# Editing a minibinder against probable cyclic pyranopterin monophosphate synthase

The target is probable cyclic pyranopterin monophosphate synthase.

Target sequence: MSKVHMVDVTHKPVVYREAIAEGAIRLRPETIRAIREGRIEKGDVLTTAAIAGILAAKKTWDLIPLCHPLPLTHVDVKCEVSGEDRVVCRAKVVTSAKTGVEMEALTAVSIALLTVWDMTKKLEKDEEGQYPYTRIEYIRVVSKKKGGEA

Starting binder sequence: SVGEKDMNDDLKLAEKFKGYFERIGENPKATEAELKTAAKLLGQFKQDLEDKYEKDFPEYFAILSKEYEKLAELLNEVVEGWLKRNQ

Computed backbone of the complex, before any changes:
Amino acid sequence: MSKVHMVDVTHKPVVYREAIAEGAIRLRPETIRAIREGRIEKGDVLTTAAIAGILAAKKTWDLIPLCHPLPLTHVDVKCEVSGEDRVVCRAKVVTSAKTGVEMEALTAVSIALLTVWDMTKKLEKDEEGQYPYTRIEYIRVVSKKKGGEA
Amino acid sequence: SVGEKDMNDDLKLAEKFKGYFERIGENPKATEAELKTAAKLLGQFKQDLEDKYEKDFPEYFAILSKEYEKLAELLNEVVEGWLKRNQ
């Protein structure tokens, strides 16, 4: 059997690293209206999700077993209603490090979207407790940037 | 330094908490669930500050702990205002 190892980065230079990730959750149009009108019982969905995402990015090494612990010099998460049935969350993460930060950006978006789900689930469940409409549609890396590359 | 850049980012996060708590305090329809969520997120922030700074960056920890204390006082004021409106 193959052993599981973290990637050895001893010889890589410390350089500017940036990653942007994005994802979207589909919600019922009534739920989107409730978010816009501030009628969600658990509070301000978009602000709560953004803060939760920022905190999650800072703990990515603790959540993703093979990720290196990284000092993050900038973490920003923004969640917005998009159209009639979507919330889009986007994260930008910056560090100076030997490895990239796309996992931190993806973790931030993932937790932000799960926070949106948790705060809106009362409106999303049907009478049987199922989620017939609600889904996270995508989570993706939008871009990566590495200093010292032309 | 890396420690200083981390501290500056955490100071920006503290400002986001301040705005968040102020909006709760200004909302006459704020709920108990919203207050509990705010308190939980603030507790997570405190734990992160302790984990990152307390041992290795005590001067930065002192600065950030003062900011945390201001946030905790603000949240207490928000809770007290909420209790008066809901009594």

Every structure and effect described here is a computer prediction, not a measurement.

## Threonine 37 to histidine

The binder's Thr37, in its second helix, only grazes the target's Lys42 and Thr48. If I had to sum up the prediction for histidine here in a word, it'd be worse. His37 cannot be placed reliably, so it is only a guess that its polar ring fits badly. Threonine stays.

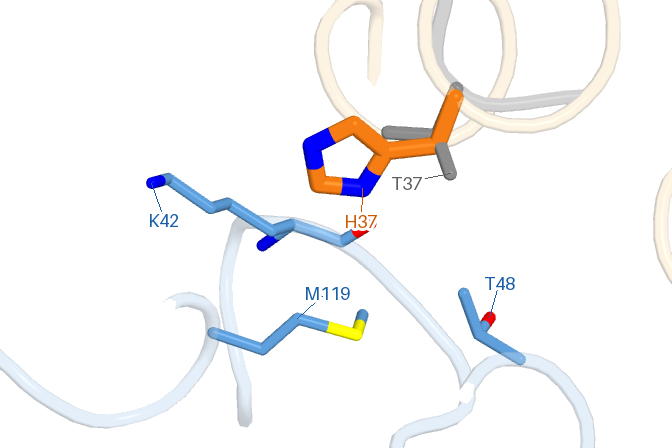
Threonine 37 to histidine near target Lys42, Thr48 and Met119, with the old side chain gray, the new one orange and target residues blue. Only one of the repeated predictions is pictured each time, with dashes for its possible hydrogen bonds; a bond that most other predictions lack is treated as absent in the text.

## Glutamate 34 to asparagine

In the same helix, Glu34 rests against the target's Gly43 and hydrogen-bonds to the backbone of Asp44. The asparagine variant's predicted engagement with the target remains steady. Asn34 leans on target Lys42 instead, perhaps an even trade, and the edit is not kept.

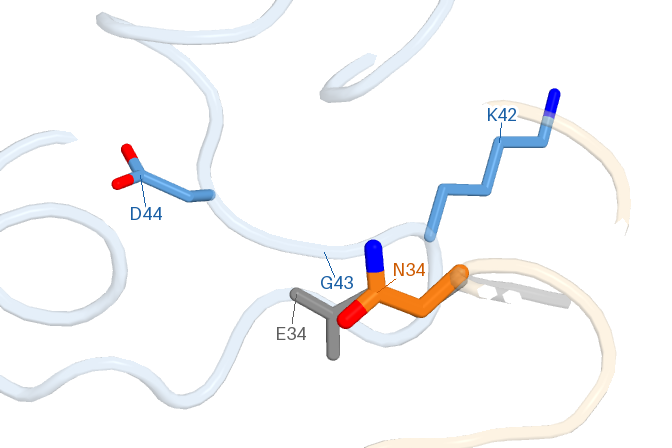
Glutamate 34 to asparagine, with target Lys42, Gly43 and Asp44.

## Arginine 23 to histidine

Arg23, in the binder's first helix, forms a salt bridge with target Asp44 and a hydrogen bond with Thr47. For predicted binding, histidine here is detrimental. Its placement is uncertain, but a shorter, mostly uncharged side chain is probably a poor partner for aspartate. Arginine stays.

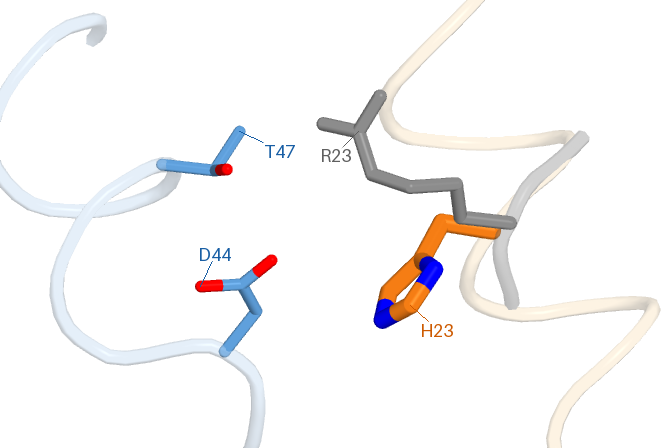
Arginine 23 to histidine, with target Asp44 and Thr47.

## Alanine 33 to glutamate

The binder's Ala33, in the second helix, sits against target Lys42. In a word, the forecast for glutamate is neutral. Glu33 keeps that contact and adds a salt bridge to the lysine, while binder Asp9 gains a hydrogen bond to target His74. The new charge pair may only just repay the cost of shedding water. The edit is set aside.

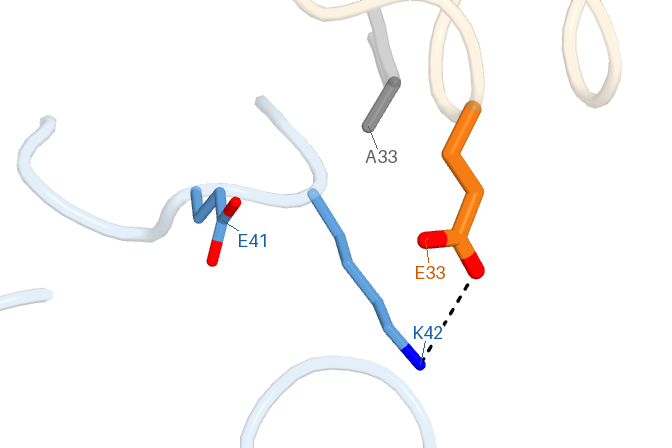
Alanine 33 to glutamate, with target Glu41 and Lys42.

## Lysine 5 to phenylalanine

Early in the binder's first helix, Lys5 lies against target Thr73. With phenylalanine, engagement is expected to hold steady. The ring touches the same threonine, suggesting that this contact needs no charge. Elsewhere, binder Asp9 gains a hydrogen bond to target His74, and binder Ala33 leaves target Lys42. Lysine stays.

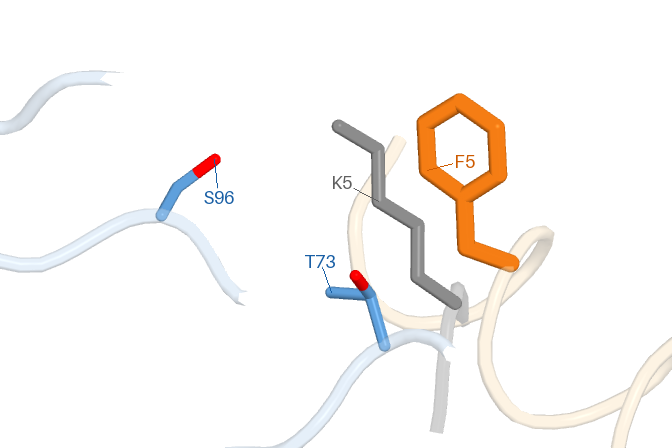
Lysine 5 to phenylalanine, with target Thr73 and Ser96.

## Glutamate 34 to histidine

This variant replaces the binder glutamate that meets target Gly43 and the Asp44 backbone. For modelled binding, histidine is neutral. His34 keeps the Gly43 contact but loses the hydrogen bond. Other shifts may compensate, including a new hydrogen bond from binder Thr37 to the backbone of target Lys42. The edit is not carried forward.

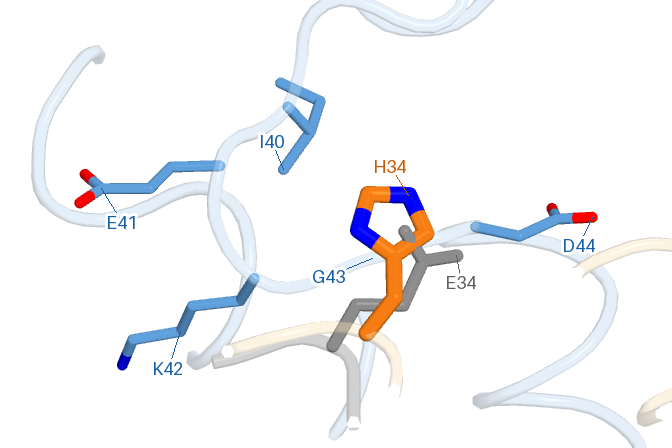
Glutamate 34 to histidine, beside the target stretch from Ile40 to Asp44.

## Threonine 37 to isoleucine

The binder's Thr37 still makes only glancing contact with target Lys42 and Thr48. Summed up briefly, the prediction for isoleucine is far better. Ile37 settles against Lys42, and its larger, nonpolar side chain plausibly suits the hydrocarbon stem of that lysine better than threonine or histidine does. This variant becomes the best design so far.

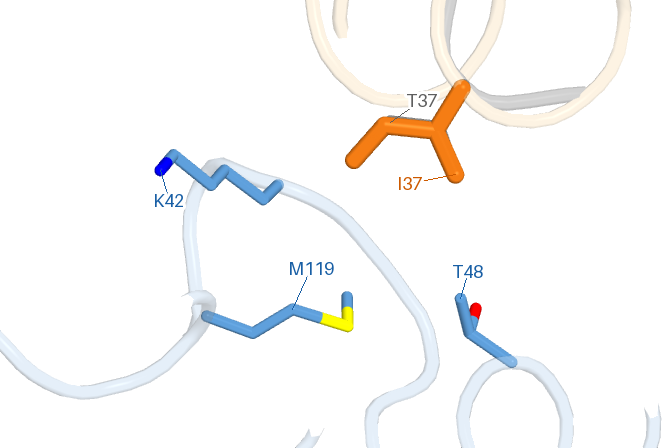
Threonine 37 to isoleucine, with target Lys42, Thr48 and Met119.

## Leucine 41 to histidine

One turn along the binder's helix, Leu41 nestles against target Ile51, Ala52 and Leu55. The histidine variant's predicted engagement fades sharply. No trustworthy position emerges for His41, but a polar ring is probably ill suited to this hydrophobic patch. Leucine stays.

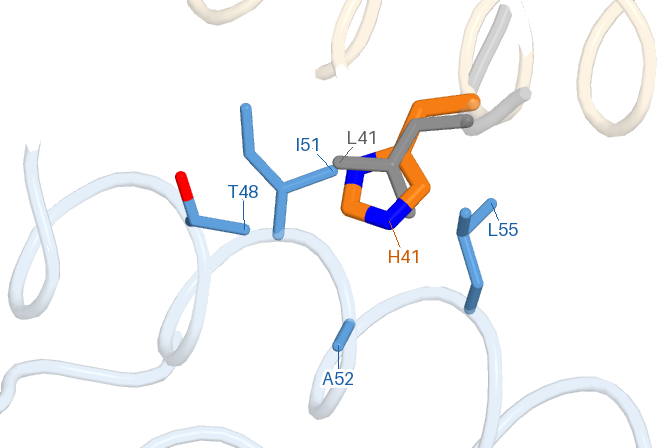
Leucine 41 to histidine, with target Thr48, Ile51, Ala52 and Leu55.

## Arginine 23 to lysine

In the best design so far, Arg23 hydrogen-bonds to target Thr47 but no longer pairs with Asp44. For predicted binding, lysine is highly beneficial. Lys23 forms the salt bridge with Asp44, perhaps because its compact charged tip fits the spacing better. Meanwhile, binder Leu13 gains contact with target Lys58, and binder Leu41 loses target Ile51. The edit is carried forward alongside Ile37.

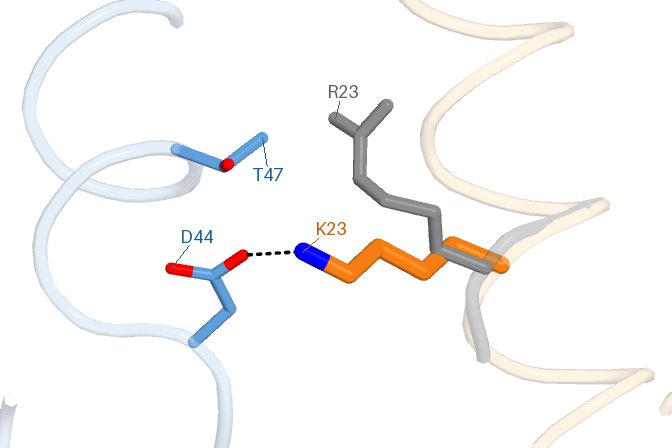
Arginine 23 to lysine, with target Asp44 and Thr47.

## Aspartate 9 to asparagine

Asp9, in the binder's first helix, makes a salt bridge with the target's Lys58, touches its Thr73 and His74, and hydrogen-bonds to its Val75 backbone. My short summary of the prediction for asparagine is far worse. Asn9 keeps all of these except the salt bridge, which points to the missing charge as the cause, although contacts also shift elsewhere. Aspartate stays.

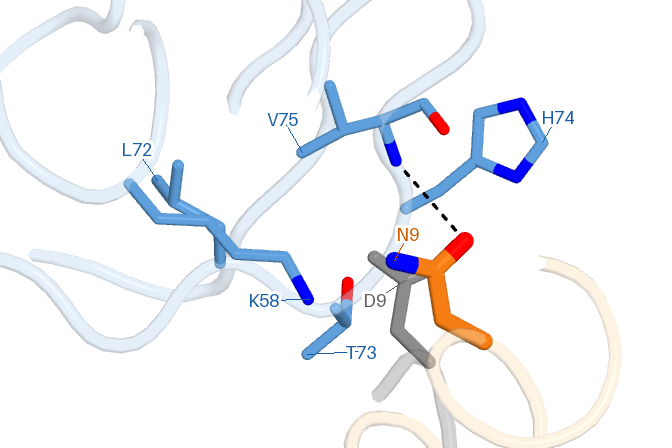
Aspartate 9 to asparagine, with target Lys58, Thr73, His74 and Val75.

## Lysine 23 to phenylalanine

The binder's Lys23 pairs with target Asp44. With phenylalanine in its place, computed engagement drops steeply. The ring merely brushes Asp44, and binder Leu13 loses touch with target Lys58. Together with the histidine result, this suggests that the position needs a positive charge. Lysine stays.

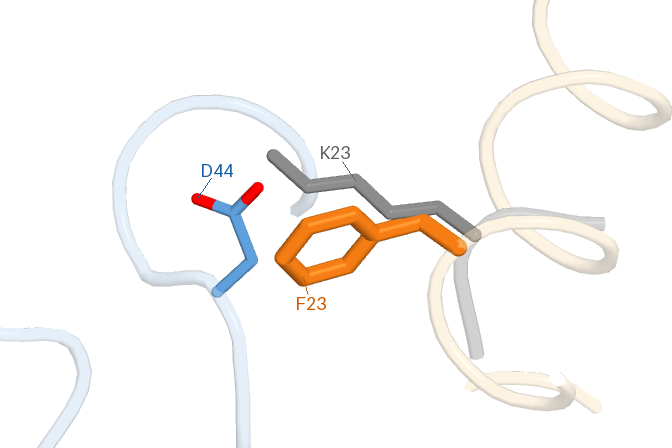
Lysine 23 to phenylalanine, with target Asp44.

## Valine 2 to leucine

At the start of the binder's first helix, Val2 rests on target Pro71. For expected binding, leucine is neutral. Leu2 meets the same proline and finds no new partner, so the extra carbon seems to add little. Valine stays.

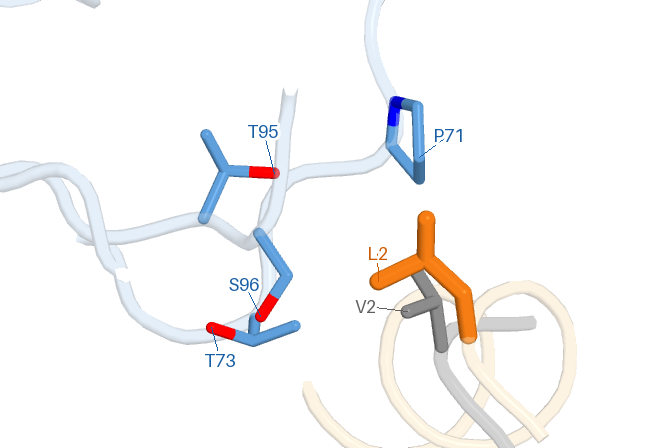
Valine 2 to leucine, with target Pro71, Thr73, Thr95 and Ser96.

## Glutamate 34 to histidine, alongside Lys23 and Ile37

In the best design so far, Glu34 lies against target Lys42 and Gly43. This time, the one-word prediction for histidine is worse. His34 keeps both contacts and adds a hydrogen bond to the backbone of target Glu41, so the contacts don't explain the decline. An edit that is neutral in one design can apparently be costly in another. Glutamate stays.

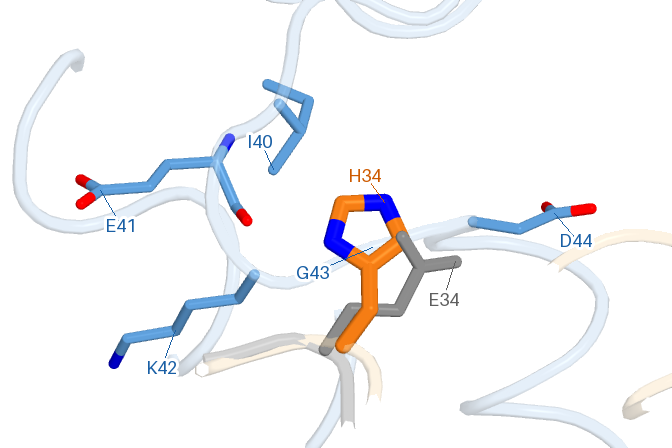
Glutamate 34 to histidine, with target Ile40, Glu41, Lys42, Gly43 and Asp44.

## Threonine 31 to histidine

Thr31, in the loop between the binder's first two helices, touches target Glu41 and hydrogen-bonds to its backbone. The histidine variant's engagement is predicted to weaken greatly. His31 still touches Glu41, but bonds to its side chain instead. Farther off, binder Leu13 and Asp48 lose their packing against target Lys58 and Lys59, respectively. The backbone bond may help seat the whole binder, and threonine stays.

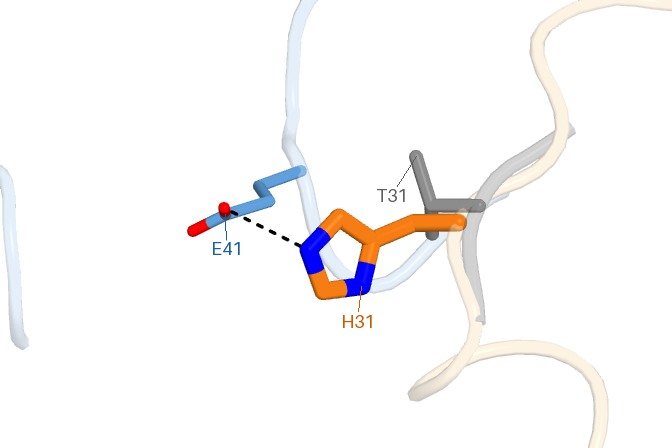
Threonine 31 to histidine, with target Glu41.

## Aspartate 6 to glutamate

The binder's Asp6, in the first helix, sits against target Pro71. For predicted binding, glutamate is beneficial. Glu6 touches the same proline, so the contacts offer no clear reason. Its longer reach or its greater tendency to form a helix could be responsible. The edit joins the best design so far.

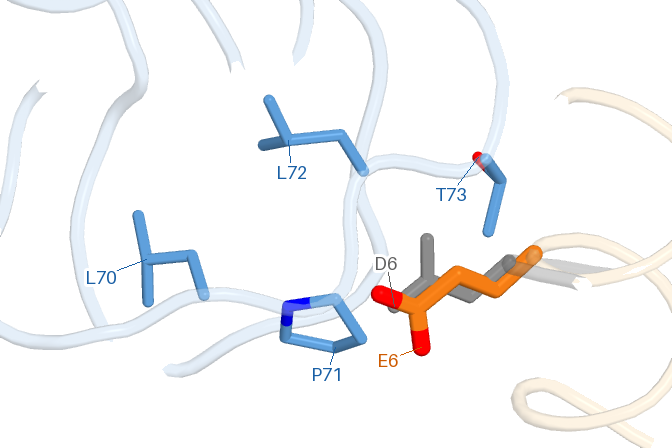
Aspartate 6 to glutamate, with target Leu70, Pro71, Leu72 and Thr73.

## Glutamate 73 to lysine

Glu73, in the binder's third helix, has no consistent contact with the target. The lysine variant's modelled engagement stays about the same. Lys73 finds no lasting partner either, probably because it lies too far from the interface. The edit is not kept.

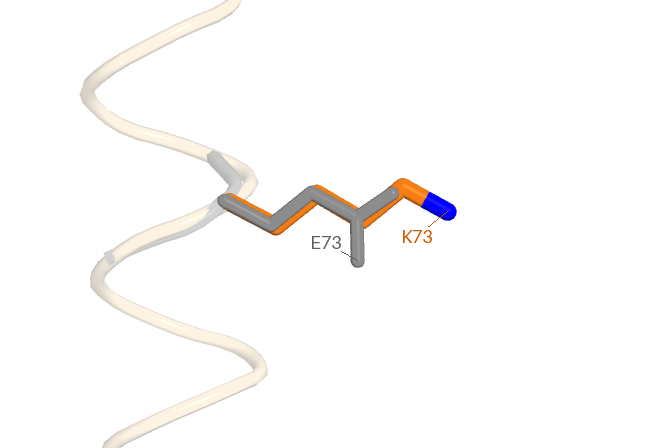
Glutamate 73 to lysine, with no target residue close enough to draw.

## The best design

The best design overall carries three edits: aspartate 6 to glutamate, arginine 23 to lysine and threonine 37 to isoleucine. It ranks far above the starting design, and its interface is predicted with confidence.

Final binder sequence: SVGEKEMNDDLKLAEKFKGYFEKIGENPKATEAELKIAAKLLGQFKQDLEDKYEKDFPEYFAILSKEYEKLAELLNEVVEGWLKRNQ

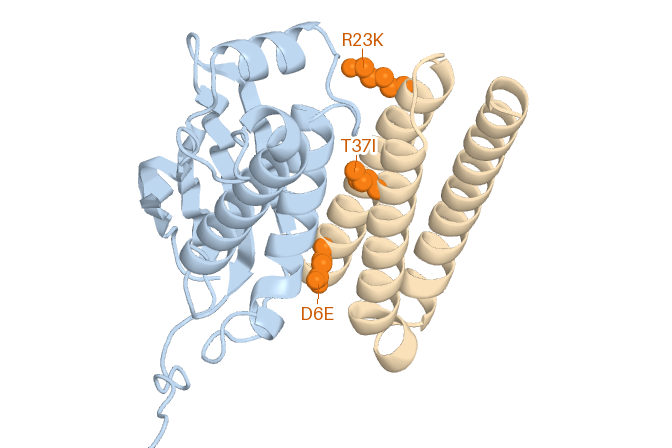
The whole final complex, with the target pale blue, the binder pale orange and the side chains that differ from the start as orange spheres.

## What this target wants from a binder

The predictions favor a hydrophobic center flanked by matched charges. In the center, binder Leu13, Phe17, Tyr20, Leu41 and Phe45 cover the target helix bearing Ile51, Ile54 and Leu55. Of these, only position 41 is varied, and leucine is strongly preferred to histidine. On one flank, binder position 9 calls for a negative charge facing target Lys58. On the other, position 23 calls for a positive charge facing target Asp44, with lysine the best of those tried.

Along the target's Glu41 to Asp44 loop, the predictions favor a binder with threonine at 31 to bond to the backbone and nonpolar isoleucine at 37 to lie against Lys42. Beside target Pro71, they prefer glutamate to aspartate at binder position 6. Binder positions 2, 5, 33 and 73 tolerate the edits tried without gaining from them.

The predictions argue against removing the charge at binder position 9 or 23, and against histidine at 23, 31, 37 or 41, as well as at 34 once Lys23 and Ile37 are present. An extra salt bridge or hydrogen bond is not enough by itself to improve predicted binding.